Q: An aspartate on a target loop, flanked by a leucine and a methionine, puts a negative charge among this site's oily side chains. The target is a bacterial DUF493 domain-containing protein, and the binder is an antibody Fv.

Target sequence: MYQNKRTKDFYSRFLENLKFSQSWPGPYMFKFILKGNDIQTNRLKLLFLDMNPVFSIKKSSNNRFLSLSIKVTMNSPEEVITIYKQVSKFKGVITL

Starting design: VH: EVQLVESGGGLVQPGGSLRLSCAASGFTLSNRTMNWVRQAPGKGLEWVGQIKRRTADGTTHYAESVKGRFTISRDDSKNSLYLQMNSLKTEDTAVYYCARKPLFSARFMDYWGQGTTVTVSS VL: DIVMTQTPLSLSVTPGQPASISCKSSQSLVDSDGNTFLNWVLQKPGQSPQRLIYEVSNRSSGVPDRFSGSGSGTDFTLKISRVEAEDVGVYYCMQTLNGYTFGQGTKLEIK

Backbone model:
């Protein structure tokens, strides 16, 4: 899949905002919304397994969506961007 | 470019000690979980141990065959990983590799060094 | 310790033909979240080991799509749809669920 100029500009601005928003290494919280998909939830959790994560999972009242929050210490804003780029390839995952 | 270069191998008598080094370039070593894997002559691969990335918890884990005798450490100023091997036995004779865990895989190894040879014999 | 058993231990294949390597574990490699901790590593002649497939079926960067992994629980398979000369070497399965254990290796040769 091609990265277009708007996508590259988005990540560049996001990287700058991350650099400005806090010190690194530092705690970061990833938030993902999924359509009740245990497979994708488990794939997302697996990305962080060896990073000493703290997971929080909440399901919608009709069990159609779930929210996955992942608190981890990240070494750099570049690591955060790299994870978002990897997750963007997952189907049915909405990044908050 | 990511590179891992092991050194410090050699000939040592049983009961002796040796320290292996793994110099990393192209990434910050302490940001990644790192592994030691060995291969005895003509044999397959055997995992030796690991040190988890510093921001996770920096803990070390060892195969039962080496627990209590081997110690993994790192030196951030030299961007290097170490394997201190004590009370060496002839069955520790092997090529020793360092290997890096990828950022996006739970427990795998994406880059390996060239290896350094340890021979334990009288 | 989880024991990993590969079959065959040696495989001789005509170029362009498929190859299949089996890996069986003494215990399920599935964790409580349903993730499976089975990986494949290749060691080409005279070289260090190199990445191949992680978490059953994910090809590592730079691995051609003729390589595929499959399986579940305790039974896993690595397939090469059309073997090329550069594919020669020893293939190891590796579990990472509890500790890290390699299979004995499967030597792939061109006949």

How do the two meet?

A: Every structure and outcome here is a computed prediction, with no laboratory measurement behind it. Numbering is sequential along each chain; binder residues are marked heavy or light, and the rest are the target's.

That aspartate, Asp50, hydrogen-bonds with heavy Thr33 and touches heavy Lys101. Heavy Arg53 lies against Met51 and forms a salt bridge with Glu79, while heavy Thr55 sits by Pro25, Thr73 and Asn75. Heavy Leu103 and Phe104 cover a helical patch around Thr82, and the light chain meets Asn42, Lys45, Leu46 and Leu49.

Q: With that as the working design, how does heavy Phe104Glu fare alongside light Asp33Asn and Glu55Ser?

A: The candidate is inferior by the score. The heavy Phe104 ring, in CDR-H3, rests on Leu47, Thr82, Ile83 and Gln86; glutamate keeps only Gln86, probably because a charge suits this largely nonpolar patch poorly. Neutral light Asn33 retains the backbone hydrogen bond to Asn42 but loses the Lys45 salt bridge, and light Ser55 only grazes Leu46.

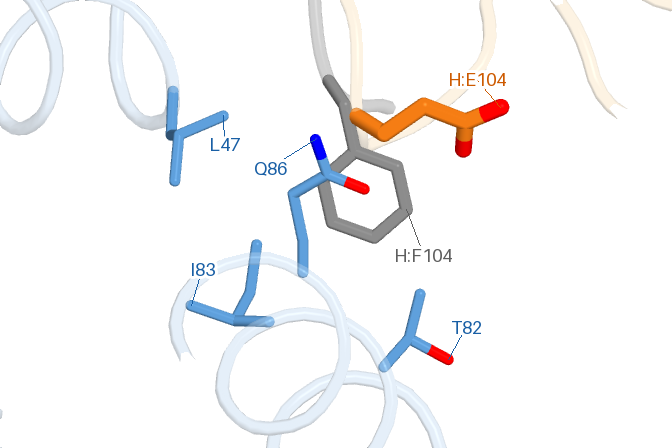
Heavy Phe104Glu is shown with the old side chain gray, the new one orange, and target Leu47, Thr82, Ile83 and Gln86 blue. In every panel, a dashed line is a polar contact in that particular model; some don't hold up in repeat predictions, and the text doesn't count them.

Q: What about heavy Thr55Gln, Ala56Lys and Lys101Ser?

A: By the score, this is far inferior. In CDR-H2, heavy Thr55 normally hydrogen-bonds to Asn75, and heavy Ala56 fits against Met51 and Asn52. Longer side chains may crowd that loop, and serine may fall short of Asp50, but the candidate has no reliable placement to confirm it.

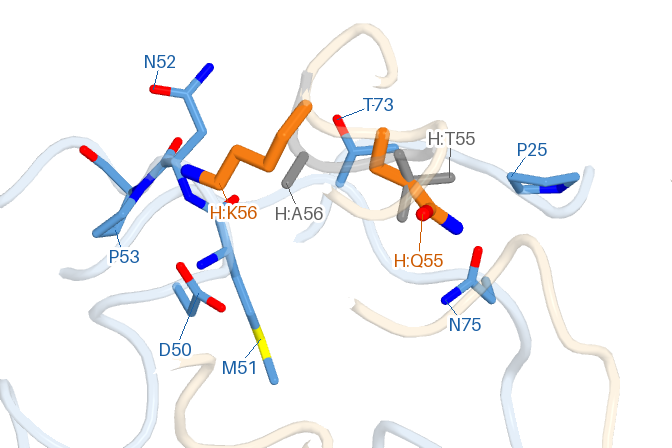
Heavy Thr55Gln and Ala56Lys are overlaid on the earlier pose near target Pro25, Met51, Asn52 and Asn75.

Q: And heavy Arg53Thr with light Asp33Glu and Gly34Lys?

A: That combination is far inferior by the score. Threonine cannot reproduce the arginine's salt bridge to Glu79. In CDR-L1, the acid facing Lys45 lengthens and a lysine replaces a glycine without stable contacts. The binding geometry is too uncertain to separate these effects.

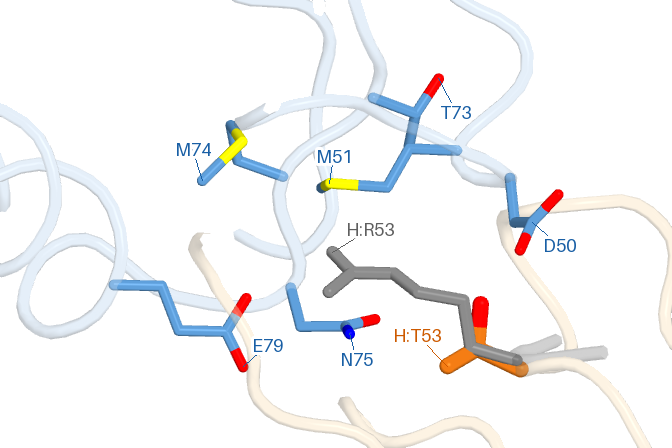
Heavy Arg53Thr appears beside target Asp50, Met51 and Glu79.

Q: How do heavy Arg53Phe and Ala106Leu compare?

A: The score marks them far inferior. Phenylalanine could in principle cover Met51, but offers Glu79 no charge, and leucine adds bulk where alanine meets Leu46. Either might matter, though the new contacts are unresolved.

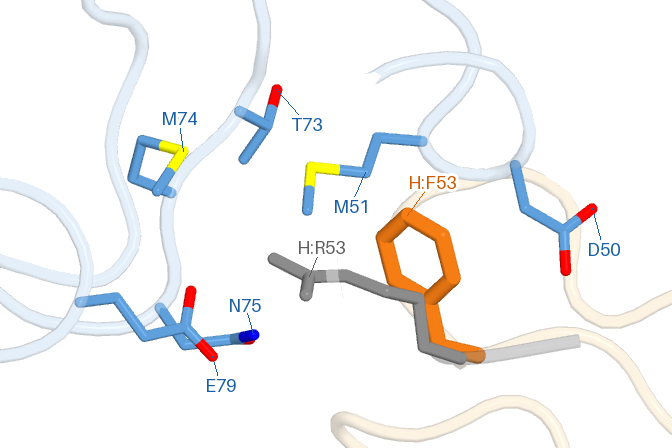
Heavy Arg53Phe is superimposed on the earlier pose beside target Met51 and Glu79.

Q: What comes of heavy Leu103Asn, Phe104Leu and Arg107Leu?

A: An inferior candidate, by the score. Heavy Asn103 trades packing on Met51, Glu79 and Thr82 for a hydrogen bond to Glu79. Heavy Leu104 reaches only Ile83, and heavy Leu107 lets go of Leu49. The new bond apparently cannot repay the surface that CDR-H3 uncovers.

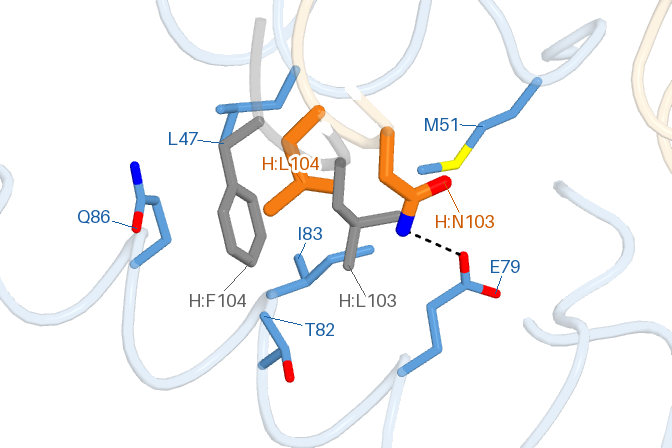
Heavy Phe104Leu and Leu103Asn are drawn with target Leu47, Met51, Glu79 and Ile83.

Q: Suppose the substitutions are heavy Arg53Gln and Ala56Leu, plus light Asn35Glu?

A: The result is far inferior by the score, with no dependable pose. Glutamine removes the charge paired with Glu79, leucine enlarges a small residue against Met51, and glutamate brings a charge toward nonpolar Leu46. Each is a plausible cost.

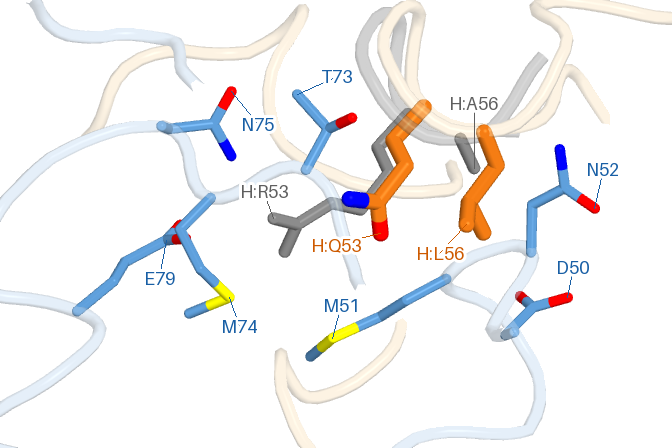
Heavy Arg53Gln and Ala56Leu are laid onto the earlier pose near target Met51, Asn52 and Glu79.

Q: Where do heavy Ala56Ser and Lys101Arg with light Asn35Phe land?

A: They are inferior by the score. Heavy Ser56 adds a hydrogen bond to the Asp50 backbone, heavy Arg101 adds a salt bridge to its side chain, and light Phe35 extends from Leu46 to Asn42 and Arg43. Light Phe37 loses Leu49, but with so much gained, the contacts do not readily explain the result.

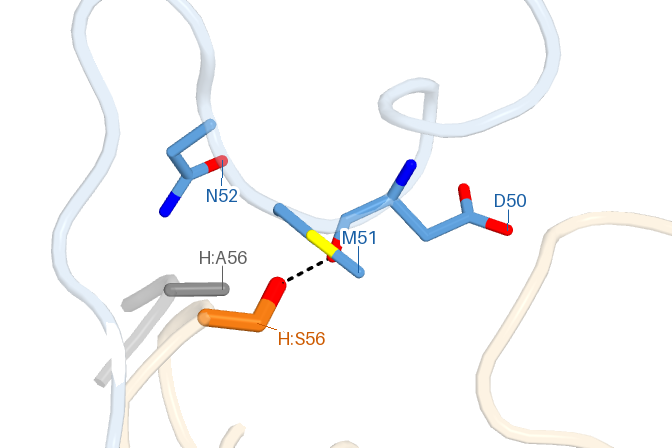
Heavy Ala56Ser is shown by target Asp50, Met51 and Asn52.

Q: What happens with heavy Asn31His and Ser105Gly?

A: This candidate is superior by the score and becomes the working design. Heavy His31, in CDR-H1, touches Asn75 as the asparagine does. Heavy Ser105 has no lasting contact, whereas glycine makes a backbone-to-backbone hydrogen bond with Leu47, perhaps because it allows the loop to bend differently. Heavy Arg107 also gains Asp50, while heavy Leu103 leaves Met51. Neither substitution can be credited alone.

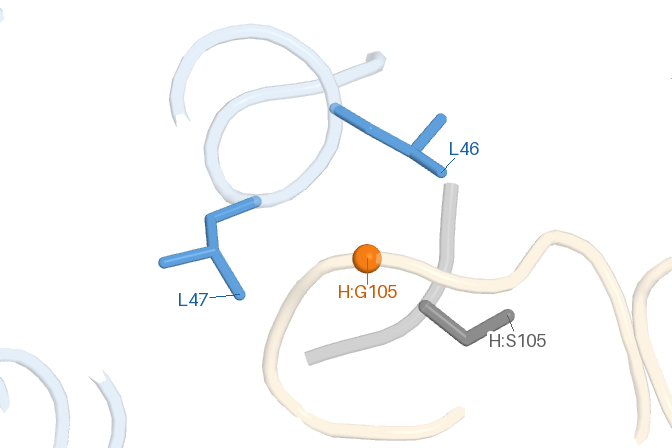
Heavy Ser105Gly appears with target Leu46 and Leu47.

Q: From there, what about heavy Lys101His and Leu103Arg with light Leu29Val?

A: By the score it is superior, so all three join the working design. Heavy Arg103 turns simple packing against Glu79 into a salt bridge, a likely better match for an acid. Heavy His101 gives up faint contacts with Leu49 and Asp50, and light position 29 stays off the target. Elsewhere, heavy Lys52 gains a salt bridge to Asp50, while heavy Phe104 and Gly105 lose Leu47, so that backbone bond seems dispensable.

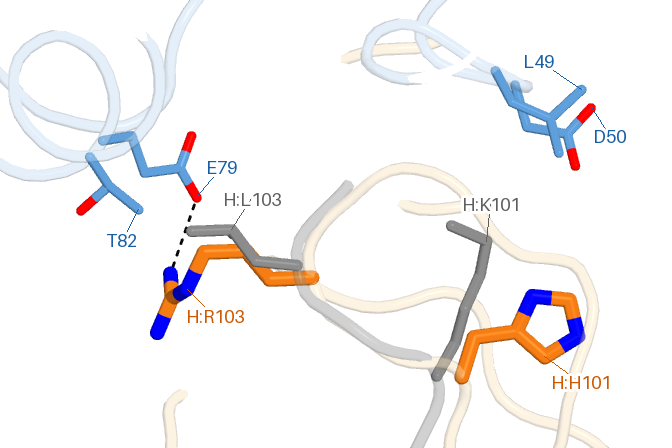
Heavy Leu103Arg and Lys101His are drawn near target Leu49, Asp50, Glu79 and Thr82.

Q: How about heavy Thr55Tyr and Arg103Tyr with light Asp33Ser?

A: Far inferior, according to the score. Heavy Tyr103 cannot form the Glu79 salt bridge, and heavy Tyr55 may be too large for threonine's place by Asn75. With the placement uncertain, it is unclear whether light Ser33 keeps the backbone bond to Asn42.

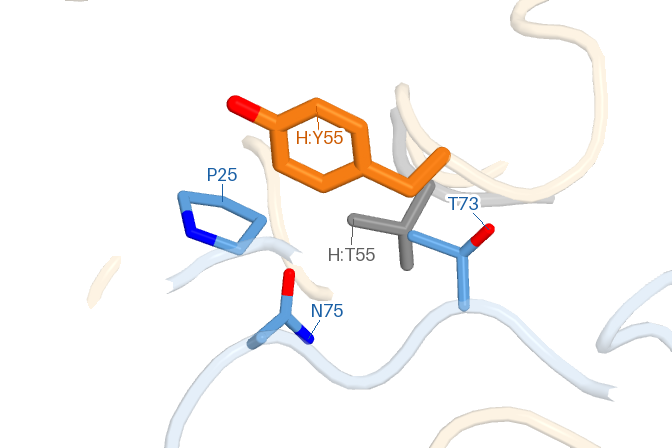
Heavy Thr55Tyr is overlaid on the earlier pose by target Pro25, Thr73 and Asn75.

Q: And heavy His31Tyr, Thr55Leu and Ala106Leu?

A: These are far inferior by the score. Heavy Tyr31 still meets Asn75, and heavy position 106 merely shifts a glancing contact from Leu49 to Leu46. Heavy Leu55, lacking a hydroxyl, loses the Asn75 hydrogen bond and also leaves Thr73, while heavy Ala56 slips off Met51. That disturbed CDR-H2 fit may outweigh the return of heavy Gly105's bond to Leu47.

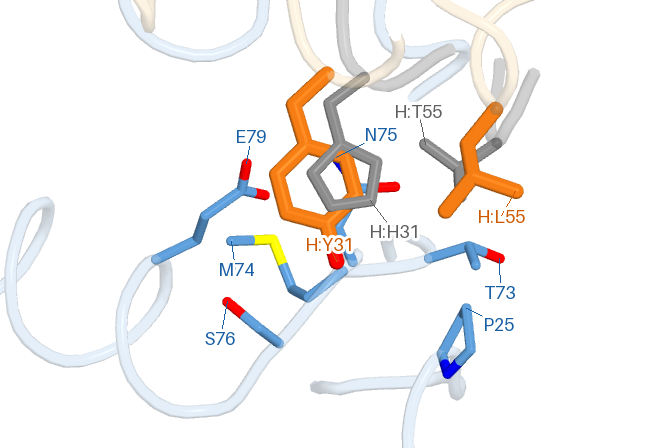
Heavy Thr55Leu and His31Tyr are shown with target Pro25, Thr73 and Asn75.

Q: What do heavy Lys52Arg, Phe104Ser and Gly105Leu do?

A: They make a candidate far inferior by the score, without a trustworthy pose. Arginine preserves the charge facing Asp50, but serine removes the ring now resting on Met51, Glu79, Thr82 and Ile83. Leucine may also crowd the spot where glycine skims Leu46, Leu47 and Leu49.

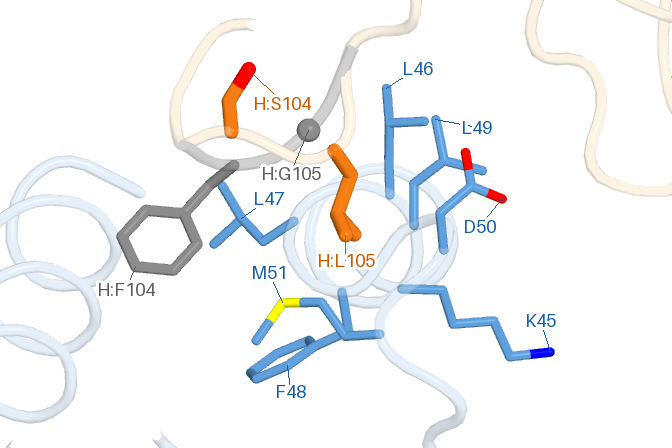
Heavy Phe104Ser and Gly105Leu are placed on the earlier pose near target Leu46, Leu47, Leu49 and Met51.

Q: How do heavy Thr55His and Arg107Lys fare with light Asn35Leu?

A: The score rates them inferior. Heavy His55 keeps Pro25 and Thr73 but loses Asn75. Heavy Lys107 only brushes Leu49 and Asp50, without arginine's salt bridge, suggesting that charge alone is insufficient there. Light Leu35 moves from Leu46 to Asn42 and Leu49, and light Asp33 loses its Asn42 bond. Heavy Thr33 bonds to Asp50, and heavy Arg53 switches to that residue from Glu79.

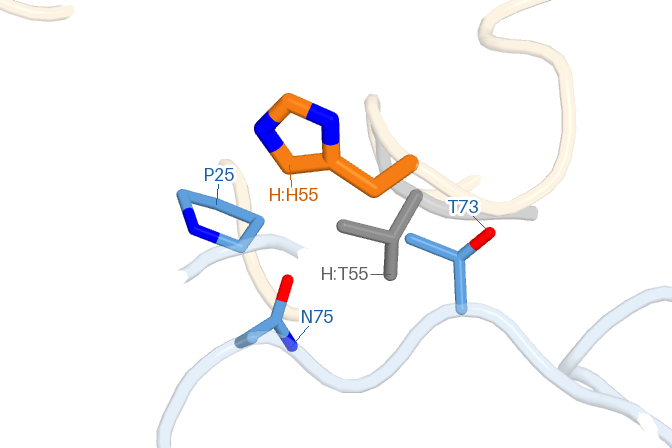
Heavy Thr55His appears beside target Pro25, Thr73 and Asn75.

Q: What of heavy Thr55Glu with light Asn35Ser?

A: The pair is far inferior by the score. Glutamate brings length and charge to threonine's close fit against Asn75, and serine may be too short for Leu46. Both are guesses, since no clear arrangement emerges.

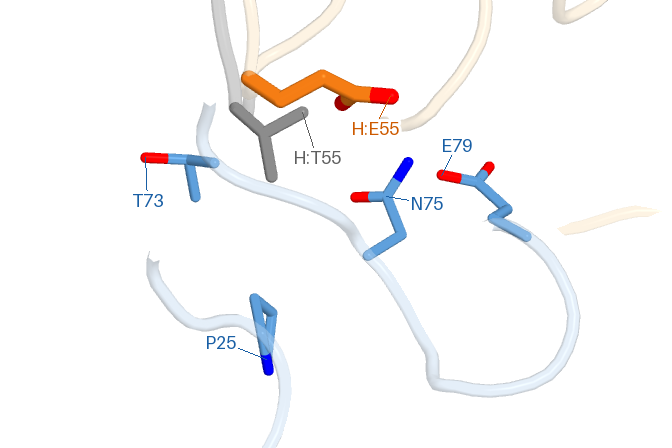
Heavy Thr55Glu is superimposed on the earlier pose near target Pro25, Thr73, Asn75 and Glu79.

Q: And heavy Arg103Gly and Phe104Trp with light Asn35His?

A: Judged by the score, this is far inferior. Glycine forfeits the Glu79 salt bridge, and tryptophan meets Gln86 instead of phenylalanine's patch, possibly because it is too big. Heavy Arg107 loses Leu49 and its Asp50 bridge. Light His35 exchanges Leu46 for Asn42, Lys45 and Leu49, light Glu55 picks up Leu46, and heavy Thr33 and His101 bond to Asp50, evidently without compensating.

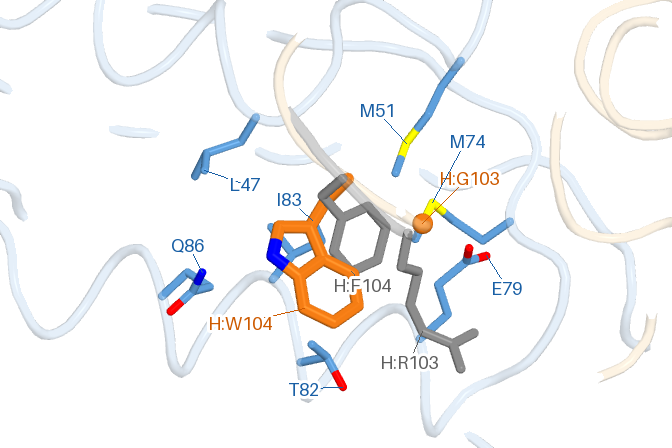
Heavy Phe104Trp and Arg103Gly are drawn with target Met51, Glu79, Ile83 and Gln86.

Q: What follows from heavy Gly58Ser and Met109Phe with light Ser60Ala?

A: The candidate is superior by the score and takes over as the working design. None of these positions holds a stable target contact before or after, and heavy Ala56 loses Met51, so the contacts leave the gain unexplained. An indirect effect on loop shape is possible.

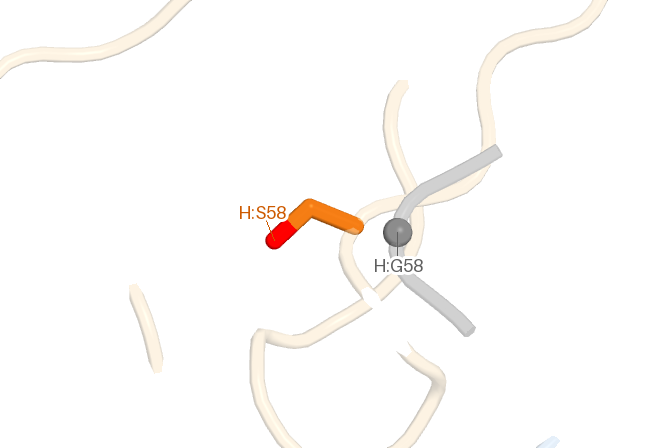
Heavy Gly58Ser is shown with no target residue near enough to draw.

Q: How does heavy Thr55Ser do with light Asp33Arg and Phe37Val?

A: It is far inferior by the score, and its pose is unsettled. Light Arg33 reverses the charge paired with Lys45, which probably causes repulsion. Valine offers Leu49 less surface than phenylalanine, and serine drops threonine's methyl group near Thr73 and Asn75.

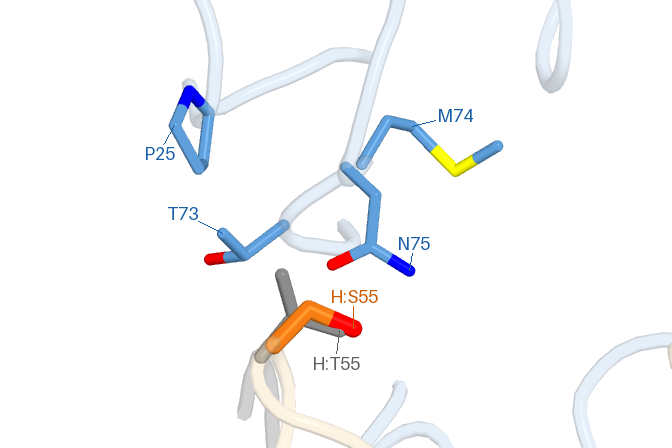
Heavy Thr55Ser appears with target Pro25, Thr73, Met74 and Asn75.

Q: What about heavy Arg103Tyr, Phe104Leu and Gly105Asn?

A: By the score, they are far inferior. Heavy Tyr103 touches Glu79 and Thr82, but replaces the salt bridge with a hydrogen bond. Heavy Leu104 keeps Ile83 and gains Gln86 while losing Met51, Glu79 and Thr82. Heavy Asn105, like glycine, only skims the target. Losing the charge and the ring together is a likely cause.

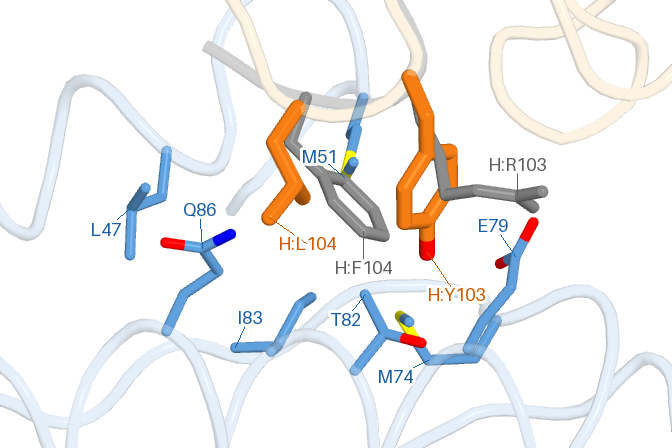
Heavy Phe104Leu and Arg103Tyr are shown by target Met51, Glu79, Thr82, Ile83 and Gln86.

Q: Which design stands highest overall?

A: The one carrying heavy Asn31His, Gly58Ser, Lys101His, Leu103Arg, Ser105Gly and Met109Phe, with light Leu29Val and Ser60Ala. It is far superior to the start by the score, and its interface is predicted with confidence.

Final design: VH: EVQLVESGGGLVQPGGSLRLSCAASGFTLSHRTMNWVRQAPGKGLEWVGQIKRRTADSTTHYAESVKGRFTISRDDSKNSLYLQMNSLKTEDTAVYYCARHPRFGARFFDYWGQGTTVTVSS VL: DIVMTQTPLSLSVTPGQPASISCKSSQSVVDSDGNTFLNWVLQKPGQSPQRLIYEVSNRASGVPDRFSGSGSGTDFTLKISRVEAEDVGVYYCMQTLNGYTFGQGTKLEIK

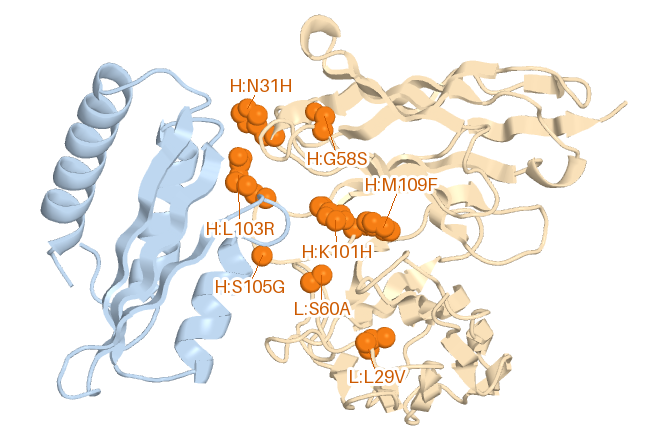
The whole final complex shows the target in pale blue, the binder in pale orange, and side chains that differ from the start as orange spheres.

Q: So what does this target want from a binder?

A: The predictions favor positive side chains at two target acids: heavy Lys52 and Arg107 at Asp50, and heavy Arg53 and Arg103 at Glu79. They favor phenylalanine at heavy 104 over Met51, Thr82 and Ile83, with a flexible glycine next to it, and compact heavy Thr55 against Thr73 and Asn75, which heavy His31 also touches. On the light chain, they favor acidic Asp33 facing target Lys45, with light Asn35 on Leu46 and light Phe37 on Leu49.

They disfavor candidates that remove those charges, replace heavy Phe104 or Thr55, or add bulk at heavy 56, 105 or 106. Extra contacts alone do not ensure stronger predicted binding. Because every substitution comes with others, these preferences are inferences from combinations, best supported where a pattern repeats, as at heavy 53, 55 and 104.